Designing a minibinder for a DUF4440 domain-containing protein

The target is a DUF4440 domain-containing protein from Candidatus Pelagibacterales.

Target sequence: MSILEKLNKAIMEKDGAAAGELVHDDYKMFSHLKGEYVHMGKAGMVEAVSKGMMSPAKYRILFENDEIGFDHAYVTYQDGNTEALMCCWKFKDGKIIEVETGATKIPK

Starting binder: QDLLALVRSLSPAARRAVRRRIERILDRRGGSSDISGEDQMQLMVVMDELARSSSSSSSSSSSEEERAERIIEAVAKDFLGVDADDQ

Here is the predicted structure of the unmutated complex.
């Protein structure tokens, strides 16, 4: 399984520990909406996965190699809102070190 | 750097004070139903951690007051799109 396949599996299973093993300690997220890095790092990501805060559907990997990957899902959050979420992932030393997210809100 | 780690470095009393201040910001703003799913998730992670009774010690030169203010500013500006000073 690729690193992105493993990550999606961890999110689906609410396995924050498995997600954390895939993530570099220097992980950071760039927000497409804000045009800047957000404050949530690896610990926040692990917690969000463990708490099941994201429910992906129709998951697709658009491209992936050893340096970069692109995927898409319809992600439903705990408040019931759904976004069409496209992410660009960057890898270092076989781990996820960055993501840049882009989301379109899906009306309920 | 990691906002959740910063929250975990606070005493339970400081966490309650920060949580109350964020709740006041939310009340003045009219809640958080309009923010992105990404920001709502981050807000929920932070608020849940602020409600926990346990803490971890942090080796830091910054005071607990300074760390609390950094959390409030980040939540207000980055998640909620408002100024933390707007009481």
């Amino acid at each position: 399984m690729s690193i992105l396949e493993k990550l999606n599996k961890a999110i689906m299973e609410k396995d924050g520990a498995a997600a954390g093993e895939l993530v570099h300690d220097d992980y950071k997220m760039f927000s497409h909406l804000k045009g800047e890095y957000v404050h949530m790092g690896k610990a926040g990501m692990v917690e969000a996965v463990s708490k099941g805060m994201m429910s992906p559907a129709k998951y697709r990997i658009l491209f992936e190699n050893d340096e970069i990957g692109f995927d898409h899902a319809y992600v439903t959050y705990q408040d019931g809102n759904t976004e069409a979420l496209m992410c660009c992932w960057k890898f270092k030393d076989g781990k996820i070190i960055e993501v840049e997210t882009g989301a379109t809100k899906i009306p309920k | 750097q990691d906002l959740l780690a910063l929250v975990r470095s606070l005493s339970p009393a400081a966490r309650r004070a920060v949580r109350r201040r964020i709740e006041r910001i939310l009340d003045r703003r009219g809640g958080s139903s309009d923010i992105s799913g990404e920001d709502q998730m981050q807000l929920m992670v932070v608020m849940d951690e602020l409600a926990r009774s346990s803490s971890s010690s942090s080796s830091s030169s910054s005071s607990e007051e300074e760390r609390a203010e950094r959390i409030i500013e980040a939540v207000a500006k980055d998640f909620l799109g408002v100024d933390a000073d707007d009481q």

All structures and effects on binding here are computed rather than measured, with each outcome judged by how a structure prediction model scores the interface.

Round 1. What happens when the binder receives L4K, D34N, I35L and E38F together?

Prediction: The variant is inferior by the score. In the starting binder, Leu4 lies against the target's Ala43 and Glu47, Asp34 grazes Lys105, the Ile35 backbone hydrogen-bonds to that lysine, and Glu38 rests on Met29. The variant cannot be placed reliably, and no single mutation can be blamed.

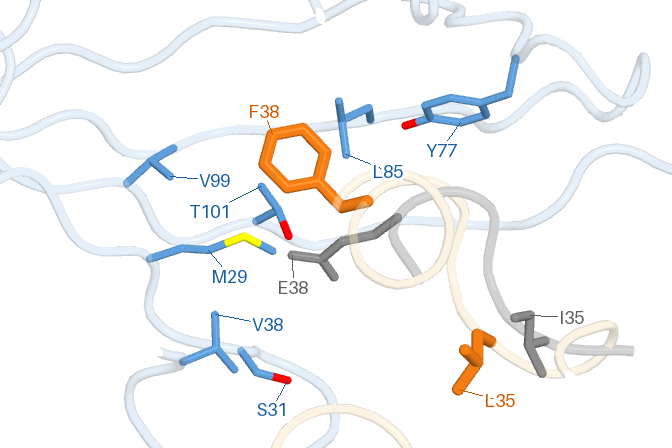
E38F and I35L near target Met29, Tyr77 and Leu85, with old side chains gray, new ones orange and target residues blue. Here and below, any dashes link polar atoms that lie close in one sampled model; some don't hold up in repeat predictions, and the text doesn't count them.

Round 2. How does D48E, in binder helix 3, fare?

Prediction: The score rates it inferior. Binder Asp48 forms a salt bridge with target Lys51. Glutamate keeps the charge but reaches one carbon farther, and the binding pose becomes uncertain, suggesting that length matters here.

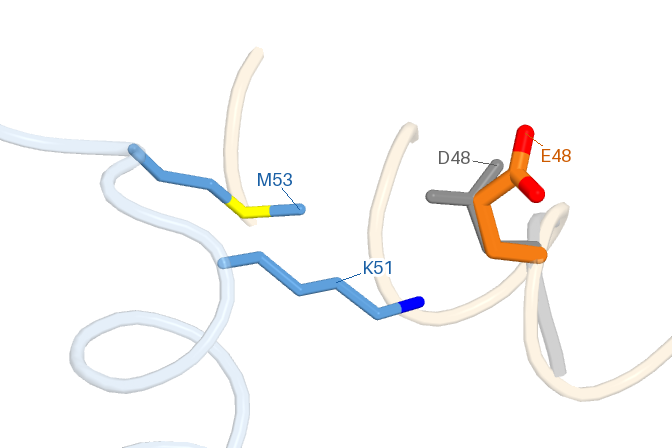
D48E laid onto the earlier design's pose, with target Lys51 and Met53.

Round 3. What does L3R do in binder helix 1?

Prediction: It is inferior by the score. Binder Leu3 packs against target His39, and their backbones share a hydrogen bond. With arginine, no dependable pose emerges. A long, charged side chain probably replaces leucine's nonpolar contact poorly.

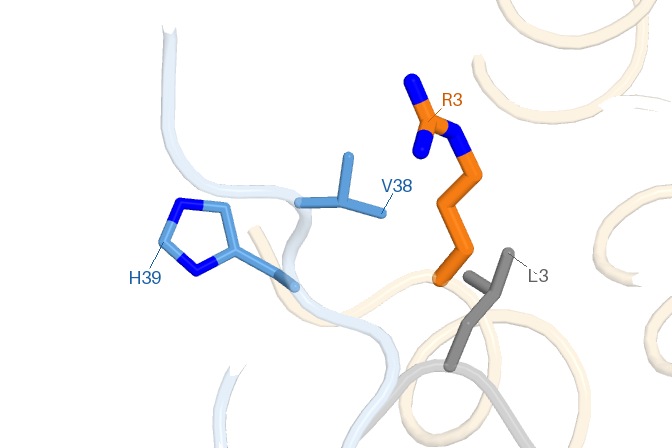
L3R beside target Val38 and His39.

Round 4. What follows from D78N in binder helix 4?

Prediction: By the score, the result is inferior. Binder Asp78 hydrogen-bonds to target His39, packs against it, and makes a backbone hydrogen bond to Lys34. Asparagine removes a charge close to the target's like-charged Glu36, yet leaves the pose unresolved. The carboxylate may be worth more as a hydrogen-bond acceptor than it costs in repulsion.

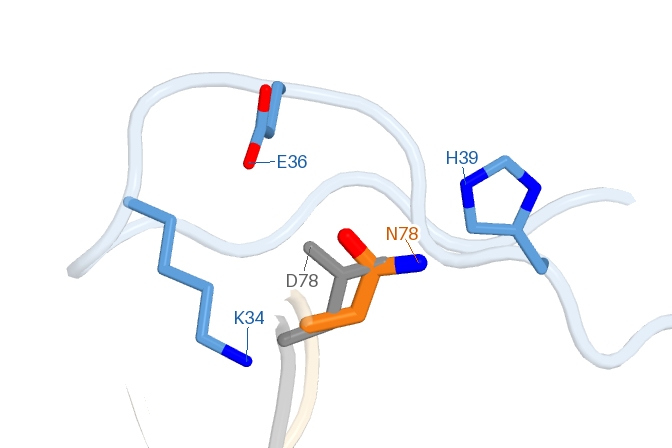
D78N with target Lys34, Glu36 and His39.

Round 5. How does V45N, in binder helix 3, compare?

Prediction: This mutation scores as inferior. Binder Val45 nestles among the target's Met40, Glu47, Ala48 and Met53. The asparagine variant has no trustworthy placement, plausibly because an amide gives up water in this largely nonpolar patch without finding good partners.

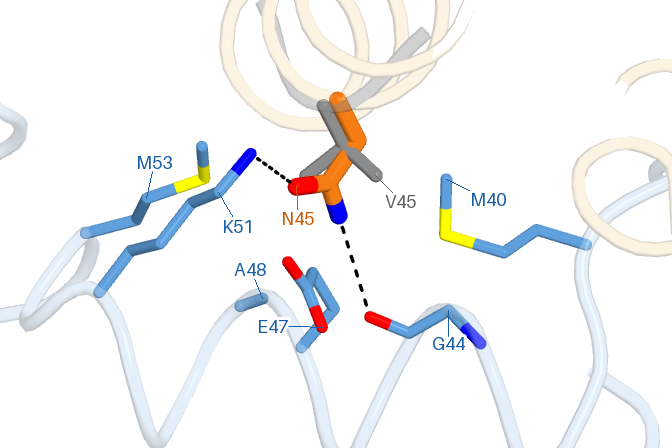
V45N among target Met40, Glu47, Ala48 and Met53.

Round 6. What about M41H, one helical turn earlier?

Prediction: The variant is inferior on the score. Binder Met41 fits against target Ala48, Met53, Met54 and Tyr77. Histidine leaves the docking in doubt. Its rigid, polar ring probably cannot follow this hydrophobic surface as flexible methionine does.

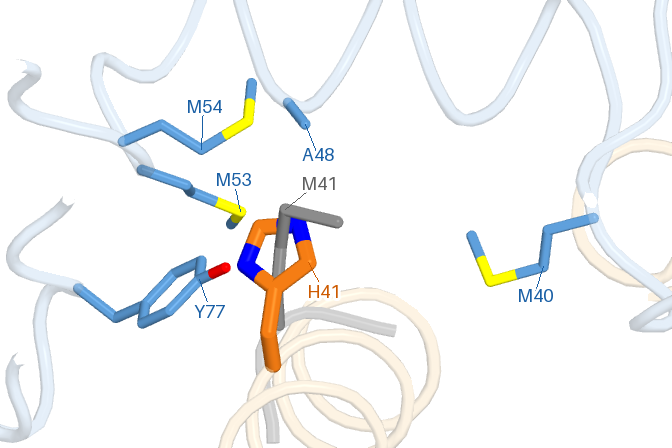
M41H with target Ala48, Met53, Met54 and Tyr77.

Round 7. What is the effect of K77R in binder helix 4?

Prediction: The score is essentially unchanged. Binder Lys77 has no lasting target contact, and arginine only brushes target His39. Keeping the charge at the interface's edge appears to matter little, and the starting binder remains the working design.

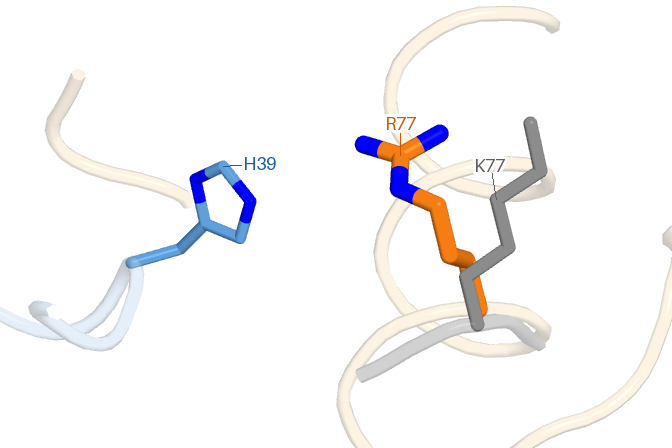
K77R near target His39.

Round 8. How do D39T, Q42K, D78S and F79L fare together?

Prediction: The combination is inferior by the score. Beforehand, binder Asp39 forms a salt bridge with target Lys34, Gln42 leans on Met40, Asp78 holds His39, and Phe79 skims Lys34. Afterward, the model cannot settle on an arrangement. Losing Asp78 is a suspect, given round 4, but is not isolated here.

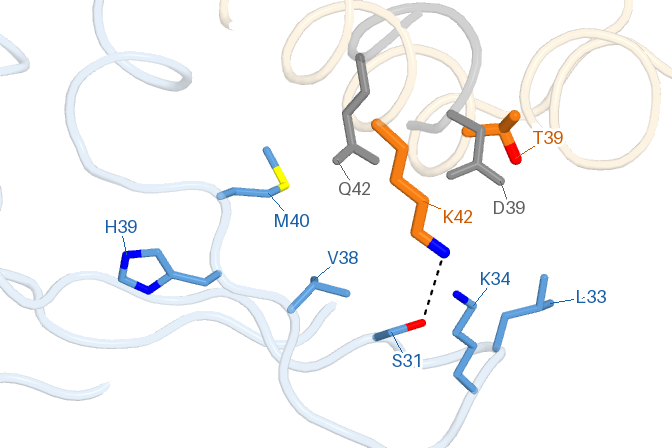
Q42K and D39T near target Lys34, Val38 and Met40.

Round 9. What comes of combining Q1H, L3T, M41F and D78K?

Prediction: The score marks the set as inferior. Binder Gln1 scarcely reaches target His39, but the other mutations remove Leu3 and Asp78 from that histidine and Met41 from its hydrophobic patch. No reliable pose results. Those three positions have each proved sensitive alone, so the cause cannot be narrowed down.

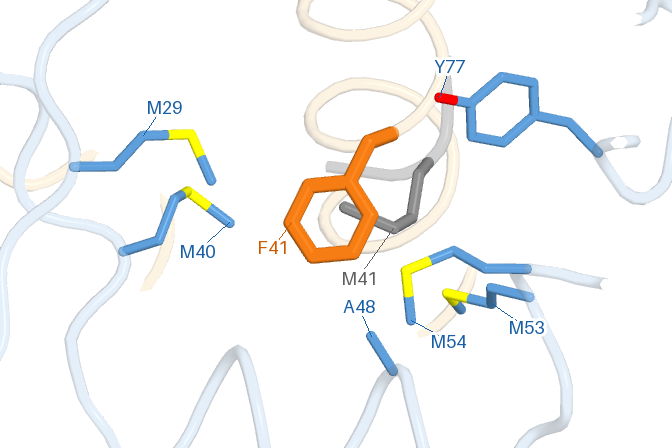
M41F with target Ala48, Met53, Met54 and Tyr77.

Round 10. What does D48N do in binder helix 3?

Prediction: It is about level by the score. Binder residue 48 trades its salt bridge with target Lys51 for a hydrogen bond to Glu47, and the pose shifts. Binder Asp34 gains a salt bridge with target Lys105 and Glu38 engages Ser31, while Leu4 and Arg8 lose their contacts around target Glu47. These changes may offset each other. Alongside round 2, this suggests that size matters more than charge at position 48. The mutation is not kept.

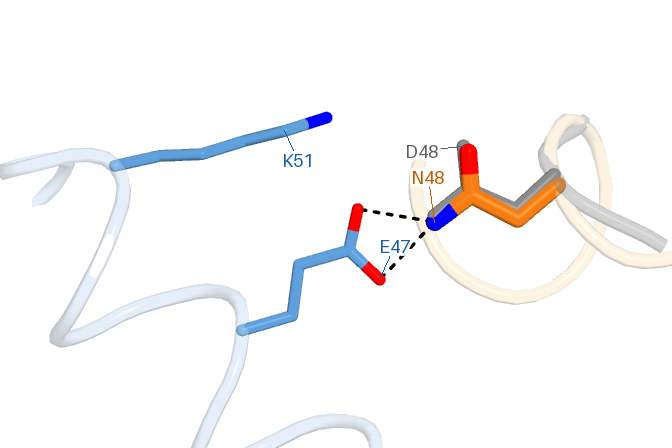
D48N with target Glu47 and Lys51, the old binder laid onto the new pose.

Round 11. How does E38M, in binder helix 3, compare?

Prediction: It is superior by the score and joins the working design. Both side chains pack against target Met29, but methionine probably suits that nonpolar neighbor better than a carboxylate does. The gain comes despite losses elsewhere: binder Asp39 and Asp78 release target Lys34, and binder Met44 leaves target Gln78.

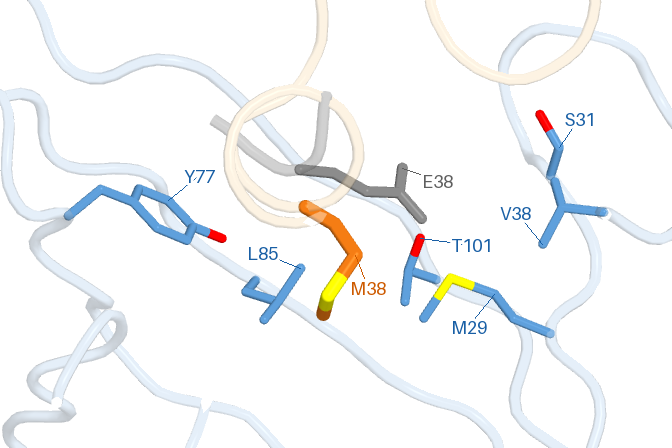
E38M with target Met29, Tyr77 and Leu85.

Round 12. What happens with Q42N, a turn farther along?

Prediction: The score finds it superior, so it is carried forward. Binder residue 42 sits against target Met40 before and after. The shorter amide may fit more comfortably, but the contacts do not explain the gain.

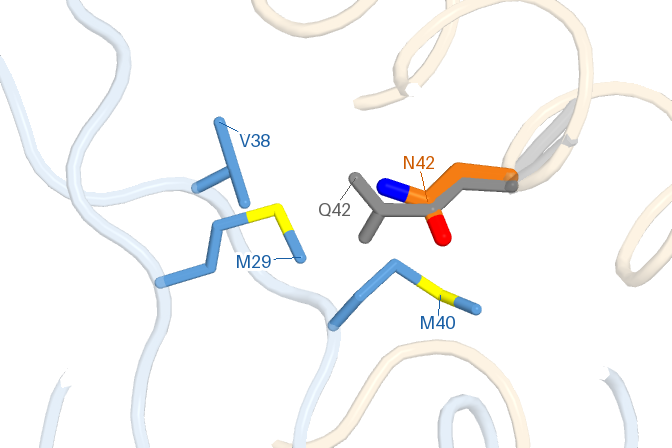
Q42N near target Met29, Val38 and Met40.

Round 13. What do R8K, G37L, V45Y and E49Y do together?

Prediction: The variant is far inferior by the score. In the working design, binder Arg8 lightly touches target Ala43 and Glu47, the Gly37 backbone hydrogen-bonds to Glu83, Val45 occupies its nonpolar patch, and Glu49 lies near the like-charged Glu47. The variant finds no convincing pose. Added bulk at 37 or 45 could crowd the interface, though neither is tested alone.

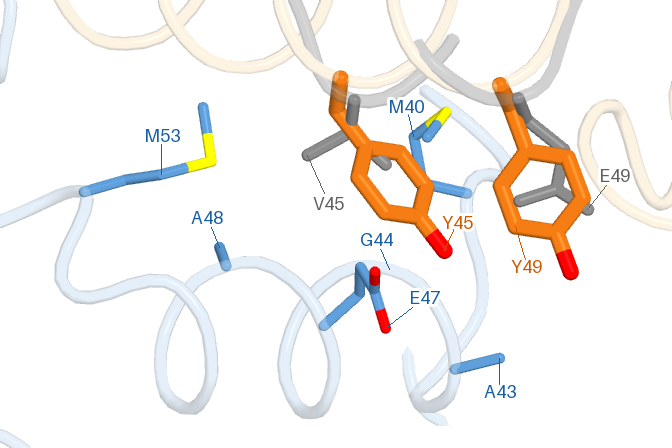
V45Y and E49Y near target Met40, Glu47 and Met53.

Round 14. How do L4V, I25V, R67L and R70F fare as a set?

Prediction: Superior by the score, all four enter the working design. Binder Val4 packs on target Ala43 and Gly44, where leucine touched Ala43 and Glu47. Phe70 meets target His39, whereas Arg70 had no consistent partner. Binder Asp2 now lies against target Gly41 and hydrogen-bonds to the backbone of Lys42 and Ala43, a natural role for a carboxylate at the start of a helix. Binder positions 25 and 67 make no stable target contact before or after. The new contacts plausibly help, but the credit belongs to the set.

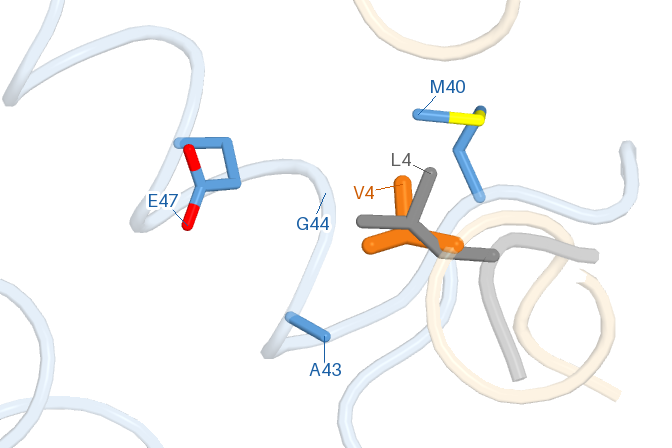
L4V with target Ala43, Gly44 and Glu47.

Round 15. What does I35L do alone, in the binder loop before helix 3?

Prediction: The score hardly moves. Binder Ile35 now only grazes target Lys105, while Leu35 hydrogen-bonds to it through the backbone, which needs no particular side chain. The mutation is not adopted.

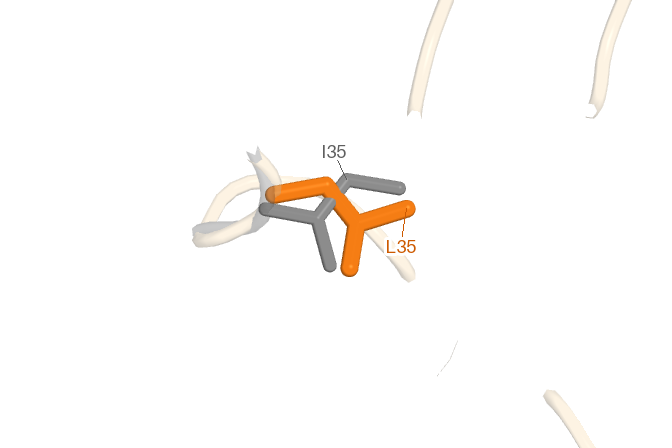
I35L, with no target residue close enough to draw.

Round 16. What is the effect of L50A in binder helix 3?

Prediction: The two designs are comparable by the score. Neither side chain keeps contact with the target, although binder Val45 loses its packing on target Met40. The working design retains Leu50.

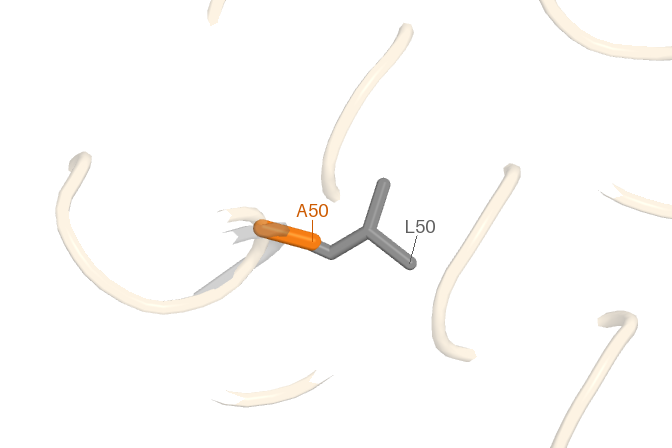
L50A, with no target residue near enough to show.

The best design overall comes from round 14 and carries L4V, I25V, E38M, Q42N, R67L and R70F. It is far superior to the start by the score, and its interface is predicted with confidence.

Final binder: QDLVALVRSLSPAARRAVRRRIERVLDRRGGSSDISGMDQMNLMVVMDELARSSSSSSSSSSSEEELAEFIIEAVAKDFLGVDADDQ

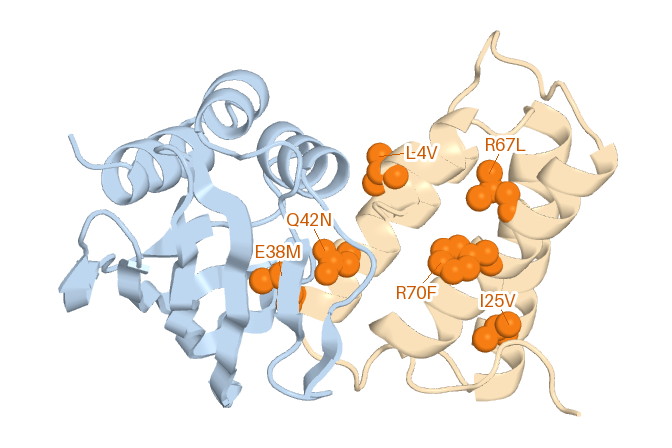
The final complex, with the target pale blue, the binder pale orange and side chains that differ from the start as orange spheres.

For this target, the predictions favor a largely nonpolar face on binder helix 3: Met38 against target Met29, flexible Met41 against Ala48, Met53, Met54 and Tyr77, and compact Val45 against Met40, Ala48 and Met53. Asparagine is preferred to glutamine at binder position 42, beside target Met40.

Target His39 is a second anchor, surrounded by binder Leu3, Phe70, Ala74 and the hydrogen-bonding Asp78. Nearby, binder Asp2 bonds to the target backbone from Gly41 to Gly44, with the small Val4 packed alongside. At the rim, binder Arg8 and Arg52 pair with target Glu47, and Asp48 pairs with Lys51, although a similarly short asparagine is tolerated at 48.

The predictions argue against polar replacements at binder positions 3, 41 and 45, lengthening Asp48, and removing the carboxylate of Asp78. Added bulk at 37 and 45 is also suspect, though the evidence comes only from combined mutations.